# A nanobody against a helical face of DNA damage-induced apoptosis suppressor protein

A surface that mixes nonpolar and charged side chains poses a chemical problem: a binder must cover the former while leaving the latter either water or a polar partner. The site studied here, a largely helical face of DNA damage-induced apoptosis suppressor protein from Cypriniformes, was of this kind. All structures and binding effects described below were predicted, and none was measured.

The target sequence, possibly a single domain, was: MSNIRSLVSCTILSLQDSCLLYSCCKCCLSRLTQENKRATCYRCGFTCDLKNVDYRYRLSVKVSRNQDIFGVTVFGGCLNPFFGITAGDLQRCIESEKSNGPHIVQQLLIKAVEDCFIGRCVVLGLKV

The starting nanobody (VHH) was: EVQLVESGGGLVQAGGSLRLSCVASGITIENSFMAWYRQPPGNERDWVATILHSVSAYADSVKGRFTVSRDNAKNTLYLQMNSLEPEDTATYYCWDYGRSIWGQGTLVTVSS

Backbone model:
């Protein structure tokens, strides 16, 4: 749960990276660190098998507001309706496209995000 | 009951065109993540095209000849196939990524 203090209107300029998914801690939603066959949350100490990790969406963008340019990362289930698939199911689709598969899922996702979000004015809840 | 039903396949001469349809029932495919695959006789299933919202991508072997599209009002996915070649002979399947379901397939035979 984020601690939102203001809603701001911003224009999305670009993606900052192509990483749309992350393995997340079931307890605090922080990114897990992978070691061997385990995933560990260094914020709260939760650990699990890599087979049992949860995934969340993340979208890292540059935005503009009133001539300022800054980075924002949007997290979580609010992105599910756009993709029409959960983050966990999407990760499984990526994994099932073996080494010789088309590798299209990741590429198409990036193109769809760019096509639908770049230049769009959105209202963001920011933590201050 | 959730189903994807392909249709529009048939016999066509090289250079010809066909439009395949995939009608969804029991689910809504509006803007959803979907694909067309094909299985040539005696071979494994190959990716053809994928669509998410209005963005699509194509296998190199079909770029410029095939177009994937969607009619949200009819809950139908399409594959327009132009300039067909004998190598396009296959059973064509639609796939819904989110629900991991296949249709039954529709056979396309391209004769020389």

Residues are numbered sequentially along each chain, without an antibody scheme. Initially, the binder's CDR2 residues Thr50, Leu52, His53 and Val55 covered a patch around target Phe82, Phe83, Leu108 and Ala112. Phe33 of CDR1 lay alongside, framework Trp47 met target Ile104, and Tyr97 of CDR3 met target Cys93. Each variant was built from and compared with the parent sequence, meaning the best design up to that point.

## CDR3 beside the target loop

With G98I, computed binding went up. The CDR3 glycine had only grazed target Gly84, Ile85 and Asp89, whereas isoleucine rested against Ile85 and Cys93, plausibly burying more nonpolar surface. Other contacts rearranged, with binder Ala57 reaching target Leu108 and binder Tyr97 leaving target Cys93. The mutation entered the parent sequence.

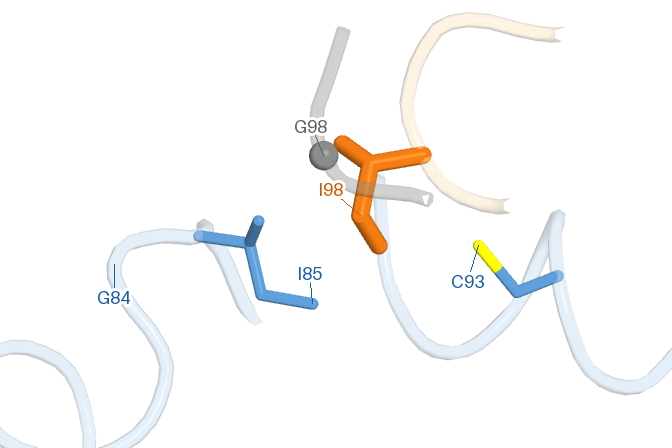
G98I near target Gly84, Ile85 and Cys93, with the old side chain in gray, the new one in orange and target residues in blue. The close-ups each come from a single predicted structure, whose polar contacts are dashed; the discussion ignores those that don't recur across predictions.

## CDR2 and CDR1 around target Leu108

A57V made the modelled interaction much weaker. The CDR2 alanine had touched target Leu108, and with valine no reliable complex was predicted, perhaps because a branched side chain lacked room.

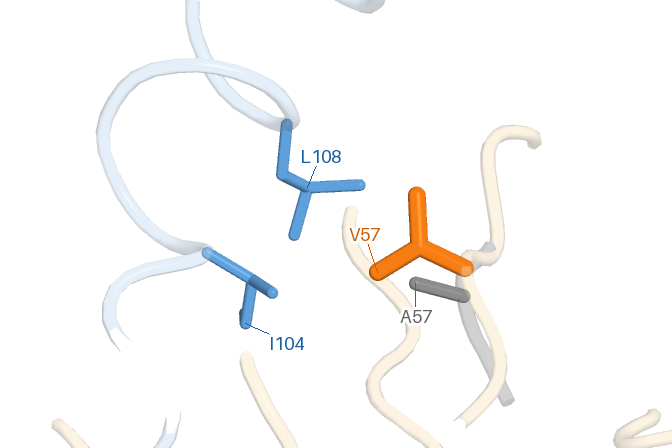
A57V beside target Ile104 and Leu108.

S56W sent computed binding sharply down. This CDR2 serine had only brushed target Leu108, and the variant could not be placed with confidence. The bulky indole may have disturbed the loop or its approach.

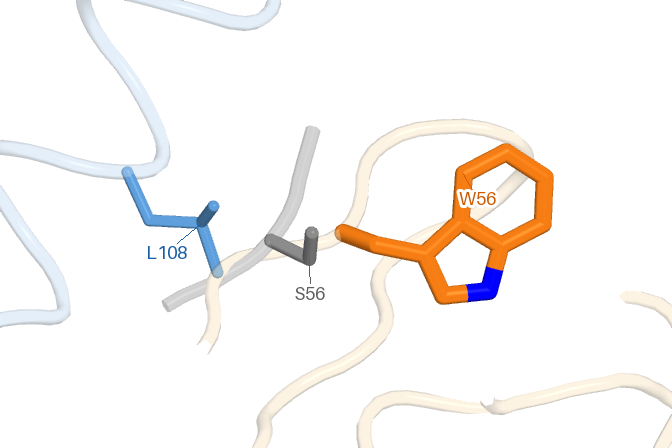
S56W beside target Leu108.

After L52Q, the modelled interaction got weaker. The CDR2 leucine had nestled among target Phe83, Leu108, Leu109 and Ala112. Glutamine exchanged that packing for a hydrogen bond to the Phe83 backbone, and binder Asn31 gained one to the backbone of target Gly84. These bonds apparently did not repay the lost nonpolar contact.

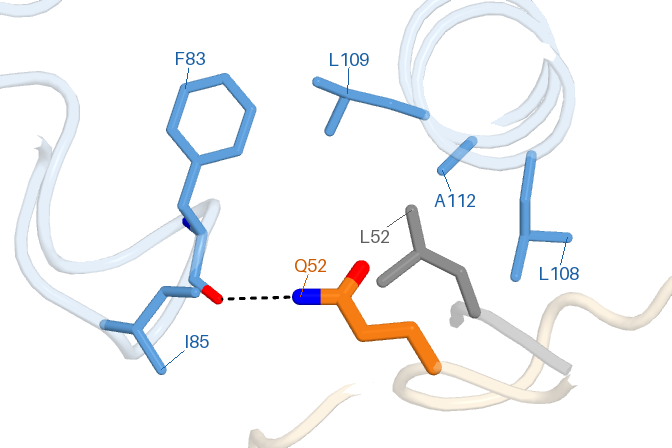
L52Q among target Phe83, Ile85, Leu108, Leu109 and Ala112.

For F33L, the modelled interaction got stronger. The CDR1 phenylalanine had contacted target Leu90, Val105 and Leu108, while leucine settled against Cys93 and Val105, and binder Ile98 lost its contact with that cysteine. The smaller side chain may have fitted better, although the contacts alone did not explain the gain. The mutation was carried forward with G98I.

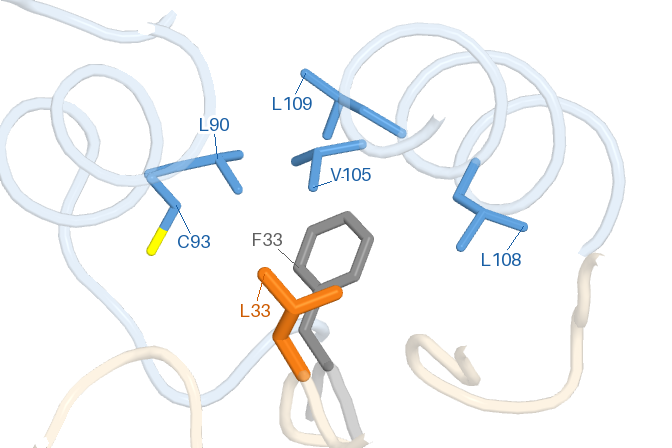
F33L among target Leu90, Cys93, Val105, Leu108 and Leu109.

## CDR3 and its surroundings near target Val105

With S100K, computed binding went down. The CDR3 serine had no persistent partner, and lysine only skimmed target Ser96, finding no acidic group to pair with. Binder Ile98 regained target Cys93, but binder Ala57 lost a contact with target Ile104.

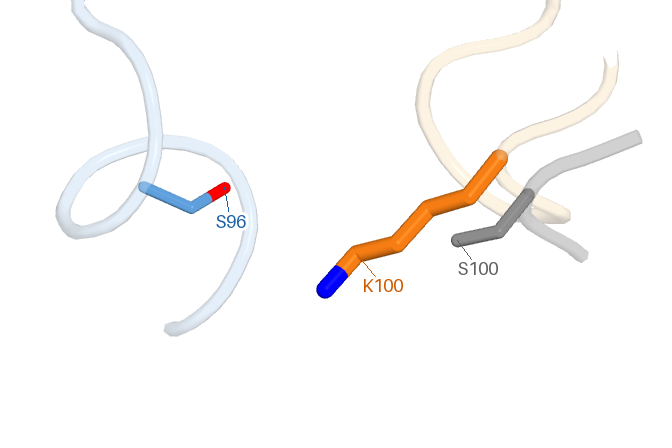
S100K near target Ser96.

Y97T left the modelled interaction far weaker. The CDR3 tyrosine had by now come to lie against target Val105, and threonine gave no dependable binding geometry. The short side chain probably could not replace the ring's packing.

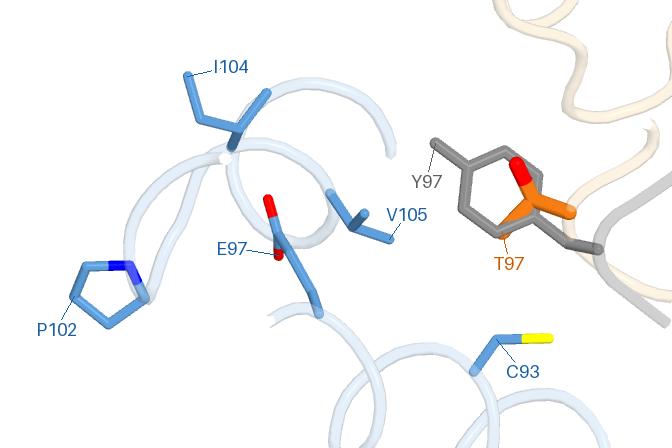
Y97T near target Cys93, Glu97, Pro102, Ile104 and Val105.

When S32W, S54N and Y97W were combined, computed binding went far down. Binder Trp32 reached target Gly84 and Ile85, and binder Trp97 traded target Val105 for Ser96, Glu97, Gly101 and Pro102. Meanwhile, the hydrogen bond from binder Ser54 to target Asp115 vanished, and binder Leu52 left target Phe83. New contacts seemed to come at the expense of established ones, though no single mutation could be blamed.

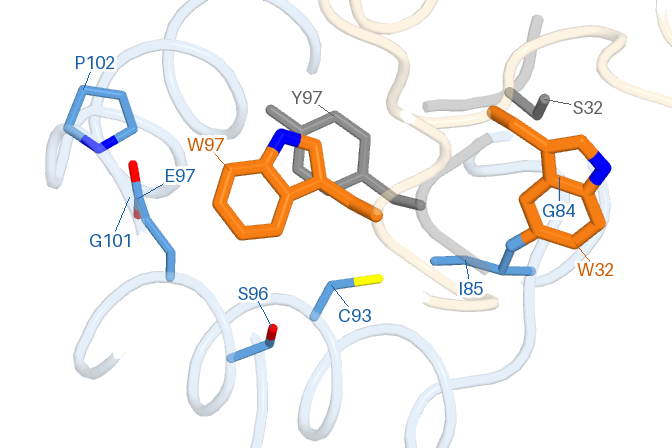
Y97W and S32W near target Gly84, Ile85, Ser96, Glu97, Gly101 and Pro102.

## CDR2 along the target helix

L52D made the modelled interaction much weaker, and no credible complex emerged. A carboxylate would be costly to desolvate where leucine had met target Phe83, Leu108, Leu109 and Ala112, an interpretation consistent with the milder loss for neutral glutamine.

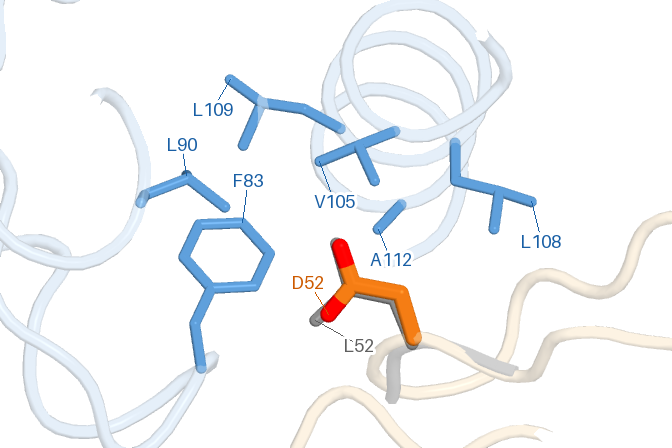
L52D, laid onto the earlier design's pose, among target Phe83, Leu108, Leu109 and Ala112.

Computed binding went down steeply with V55M. Valine had fitted between target Leu108, Lys111, Ala112 and Asp115, whereas methionine left the binder's placement uncertain. Since both are nonpolar, shape was the likelier cause, with a long, flexible chain replacing a compact one.

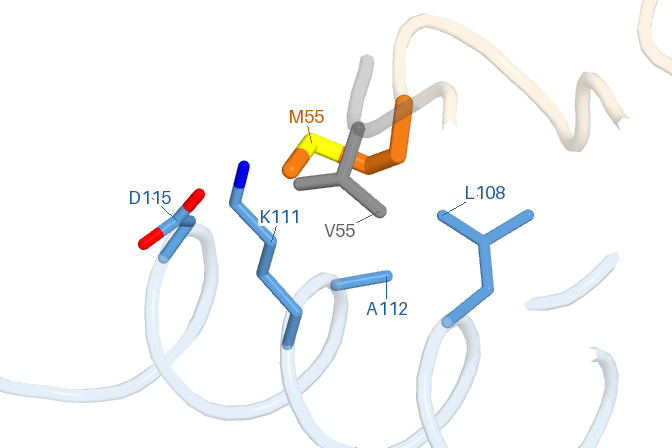
V55M among target Leu108, Lys111, Ala112 and Asp115.

With T50F, the modelled interaction got far weaker. Threonine had sat against target Ile104 and Leu108, and the variant yielded no trustworthy arrangement. The ring may have been too large for the space between the proteins.

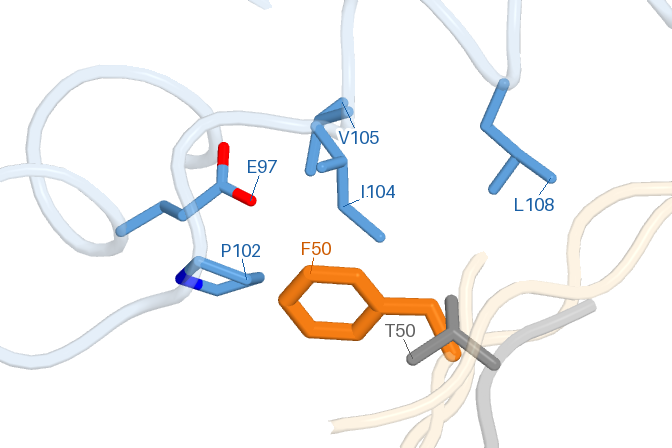
T50F near target Glu97, Pro102, Ile104, Val105 and Leu108.

## The three CDRs across the site

Together, L33I, H53R and I98S sent computed binding far down. Binder Arg53 hydrogen-bonded to the backbone of target Pro81 and Phe82, but lacked histidine's contact with target Cys116. Binder Ile33 kept target Val105 and lost Cys93, while binder Ser98 gave up isoleucine's packing against target Ile85 and Asp89. Lost packing may have outweighed the new bonds, but the individual effects were not separable.

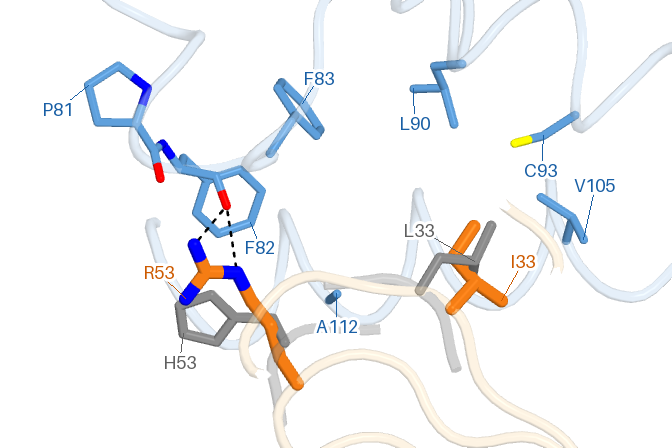
H53R and L33I near target Pro81, Phe82, Phe83, Cys93 and Val105.

The combination of A57S, Y97F and I98G made the modelled interaction much weaker. It altered residues that had touched target Ile104, Leu108, Val105, Ile85 and Asp89. No convincing complex remained to show which change mattered.

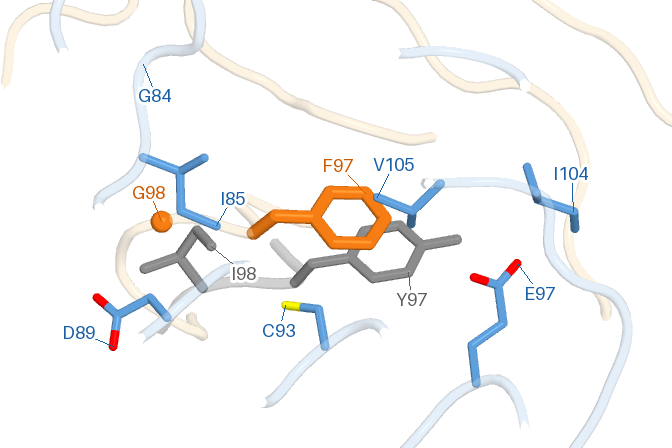
Y97F and I98G near target Ile85, Asp89, Cys93, Ile104 and Val105.

For I98K, computed binding went down sharply. Where isoleucine had pressed against target Ile85 and Asp89, lysine made only glancing contact with these and with target Gly84 and Arg92. It formed no salt bridge, so packing was apparently surrendered with little return.

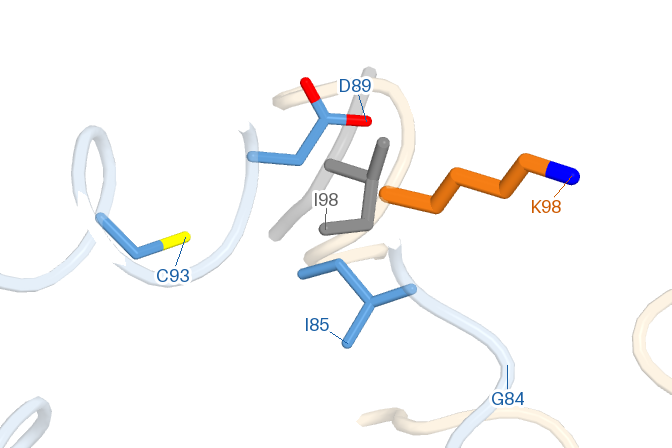
I98K near target Gly84, Ile85, Asp89 and Cys93.

L52V left computed binding essentially unchanged. Valine lost target Ala112 but retained Phe83, Leu108 and Leu109, and binder His53 gained a hydrogen bond to the backbone of target Phe82. Set beside glutamine and aspartate, this suggested that nonpolar character mattered more here than exact length. The parent sequence kept leucine.

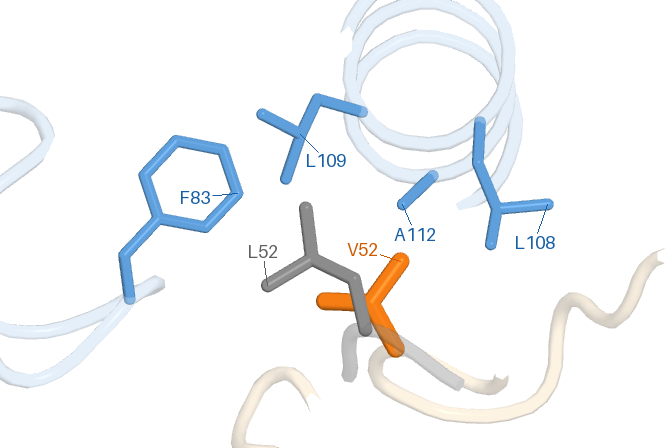
L52V among target Phe83, Leu108, Leu109 and Ala112.

With L33I, I51D and S56A, the modelled interaction got far weaker. The binder shifted, and its residue 33 exchanged target Val105 for Ile85. Binder positions 51 and 56 lost their light contact with target Leu108, and binder Val55 also left that residue. CDR2 may have loosened from the helix, though the responsible mutation was not isolated.

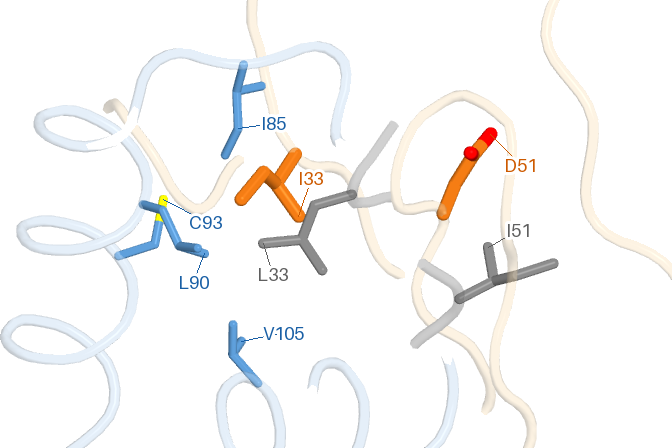
L33I and I51D with target Ile85, Leu90, Cys93 and Val105.

Y97D drove computed binding far down, leaving no well-defined complex. As with threonine, the ring that had covered target Val105 was gone, and a negative charge near target Glu97 may have added to the cost.

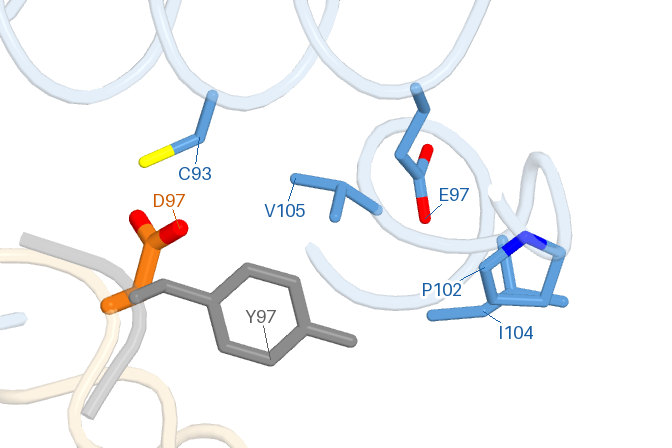
Y97D, laid onto the earlier design's pose, near target Cys93, Glu97, Pro102, Ile104 and Val105.

When I51F, I98G and S100K were combined, computed binding went up. The binder shifted, and its Lys100 formed a salt bridge with target Asp89, albeit close to the like charge of target Arg92. Binder Gly98 gave up isoleucine's packing, and binder Phe51, like its predecessor, only brushed target Leu108. Binder Leu33 moved from target Cys93 and Val105 to Ile85 and Leu109, and binder His53 hydrogen-bonded to the backbone of target Phe82.

Because S100K alone had lowered computed binding, any benefit from the lysine depended on context. Glycine may have cleared its path to target Asp89, but that pairing was not tested separately. All three mutations were kept.

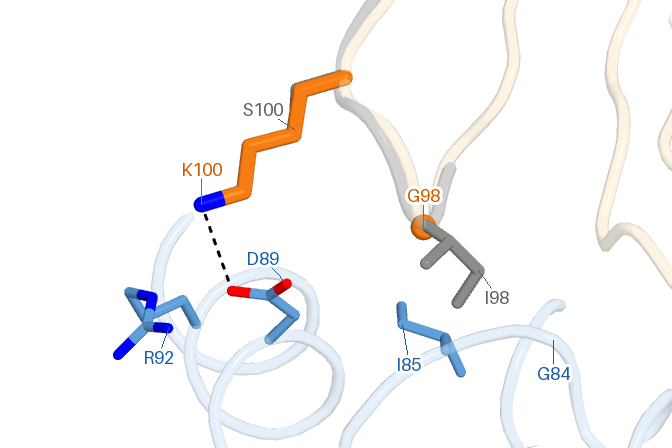
I98G and S100K, with the old binder laid onto the new pose, near target Gly84, Ile85, Asp89 and Arg92.

## The interface as a whole

That variant was the best overall, differing from the start by F33L, I51F and S100K. Its modelled interaction was far stronger than that of the starting nanobody, although the interface was predicted with only moderate confidence.

Its sequence was: EVQLVESGGGLVQAGGSLRLSCVASGITIENSLMAWYRQPPGNERDWVATFLHSVSAYADSVKGRFTVSRDNAKNTLYLQMNSLEPEDTATYYCWDYGRKIWGQGTLVTVSS

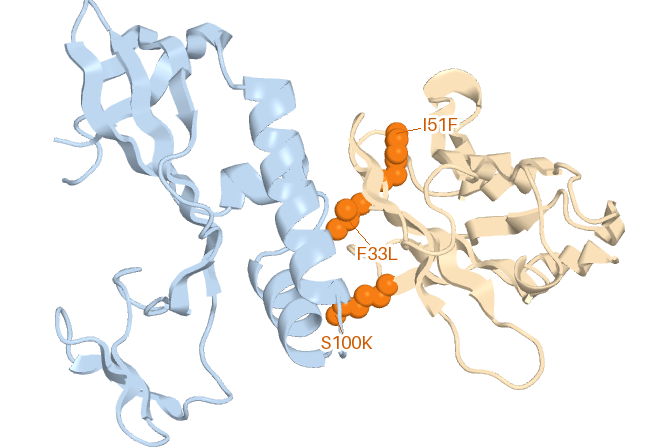
The whole final complex, with the target in pale blue, the binder in pale orange and side chains that differ from the start as orange spheres.

The predictions favored compact CDR2 side chains around target Leu108: threonine at binder position 50, leucine or valine at 52, valine at 55, and the small Ser56 and Ala57. They also favored leucine over phenylalanine at binder position 33, and tyrosine at 97, against target Cys93 and Val105. In the final model, binder His53 engaged target Phe82, framework Trp47 covered target Ile104, and framework Glu44 formed a salt bridge with target Lys98, though none of these was tested alone.

In CDR3, the predictions favored either isoleucine at 98, against target Ile85, or, better still in a binder carrying Phe51, glycine at 98 with Lys100 paired to target Asp89. They argued against enlarging binder positions 50, 55, 56 or 57, placing polar groups at 52, putting short polar residues at 97, and adding lysine to CDR3 where it found no acidic partner.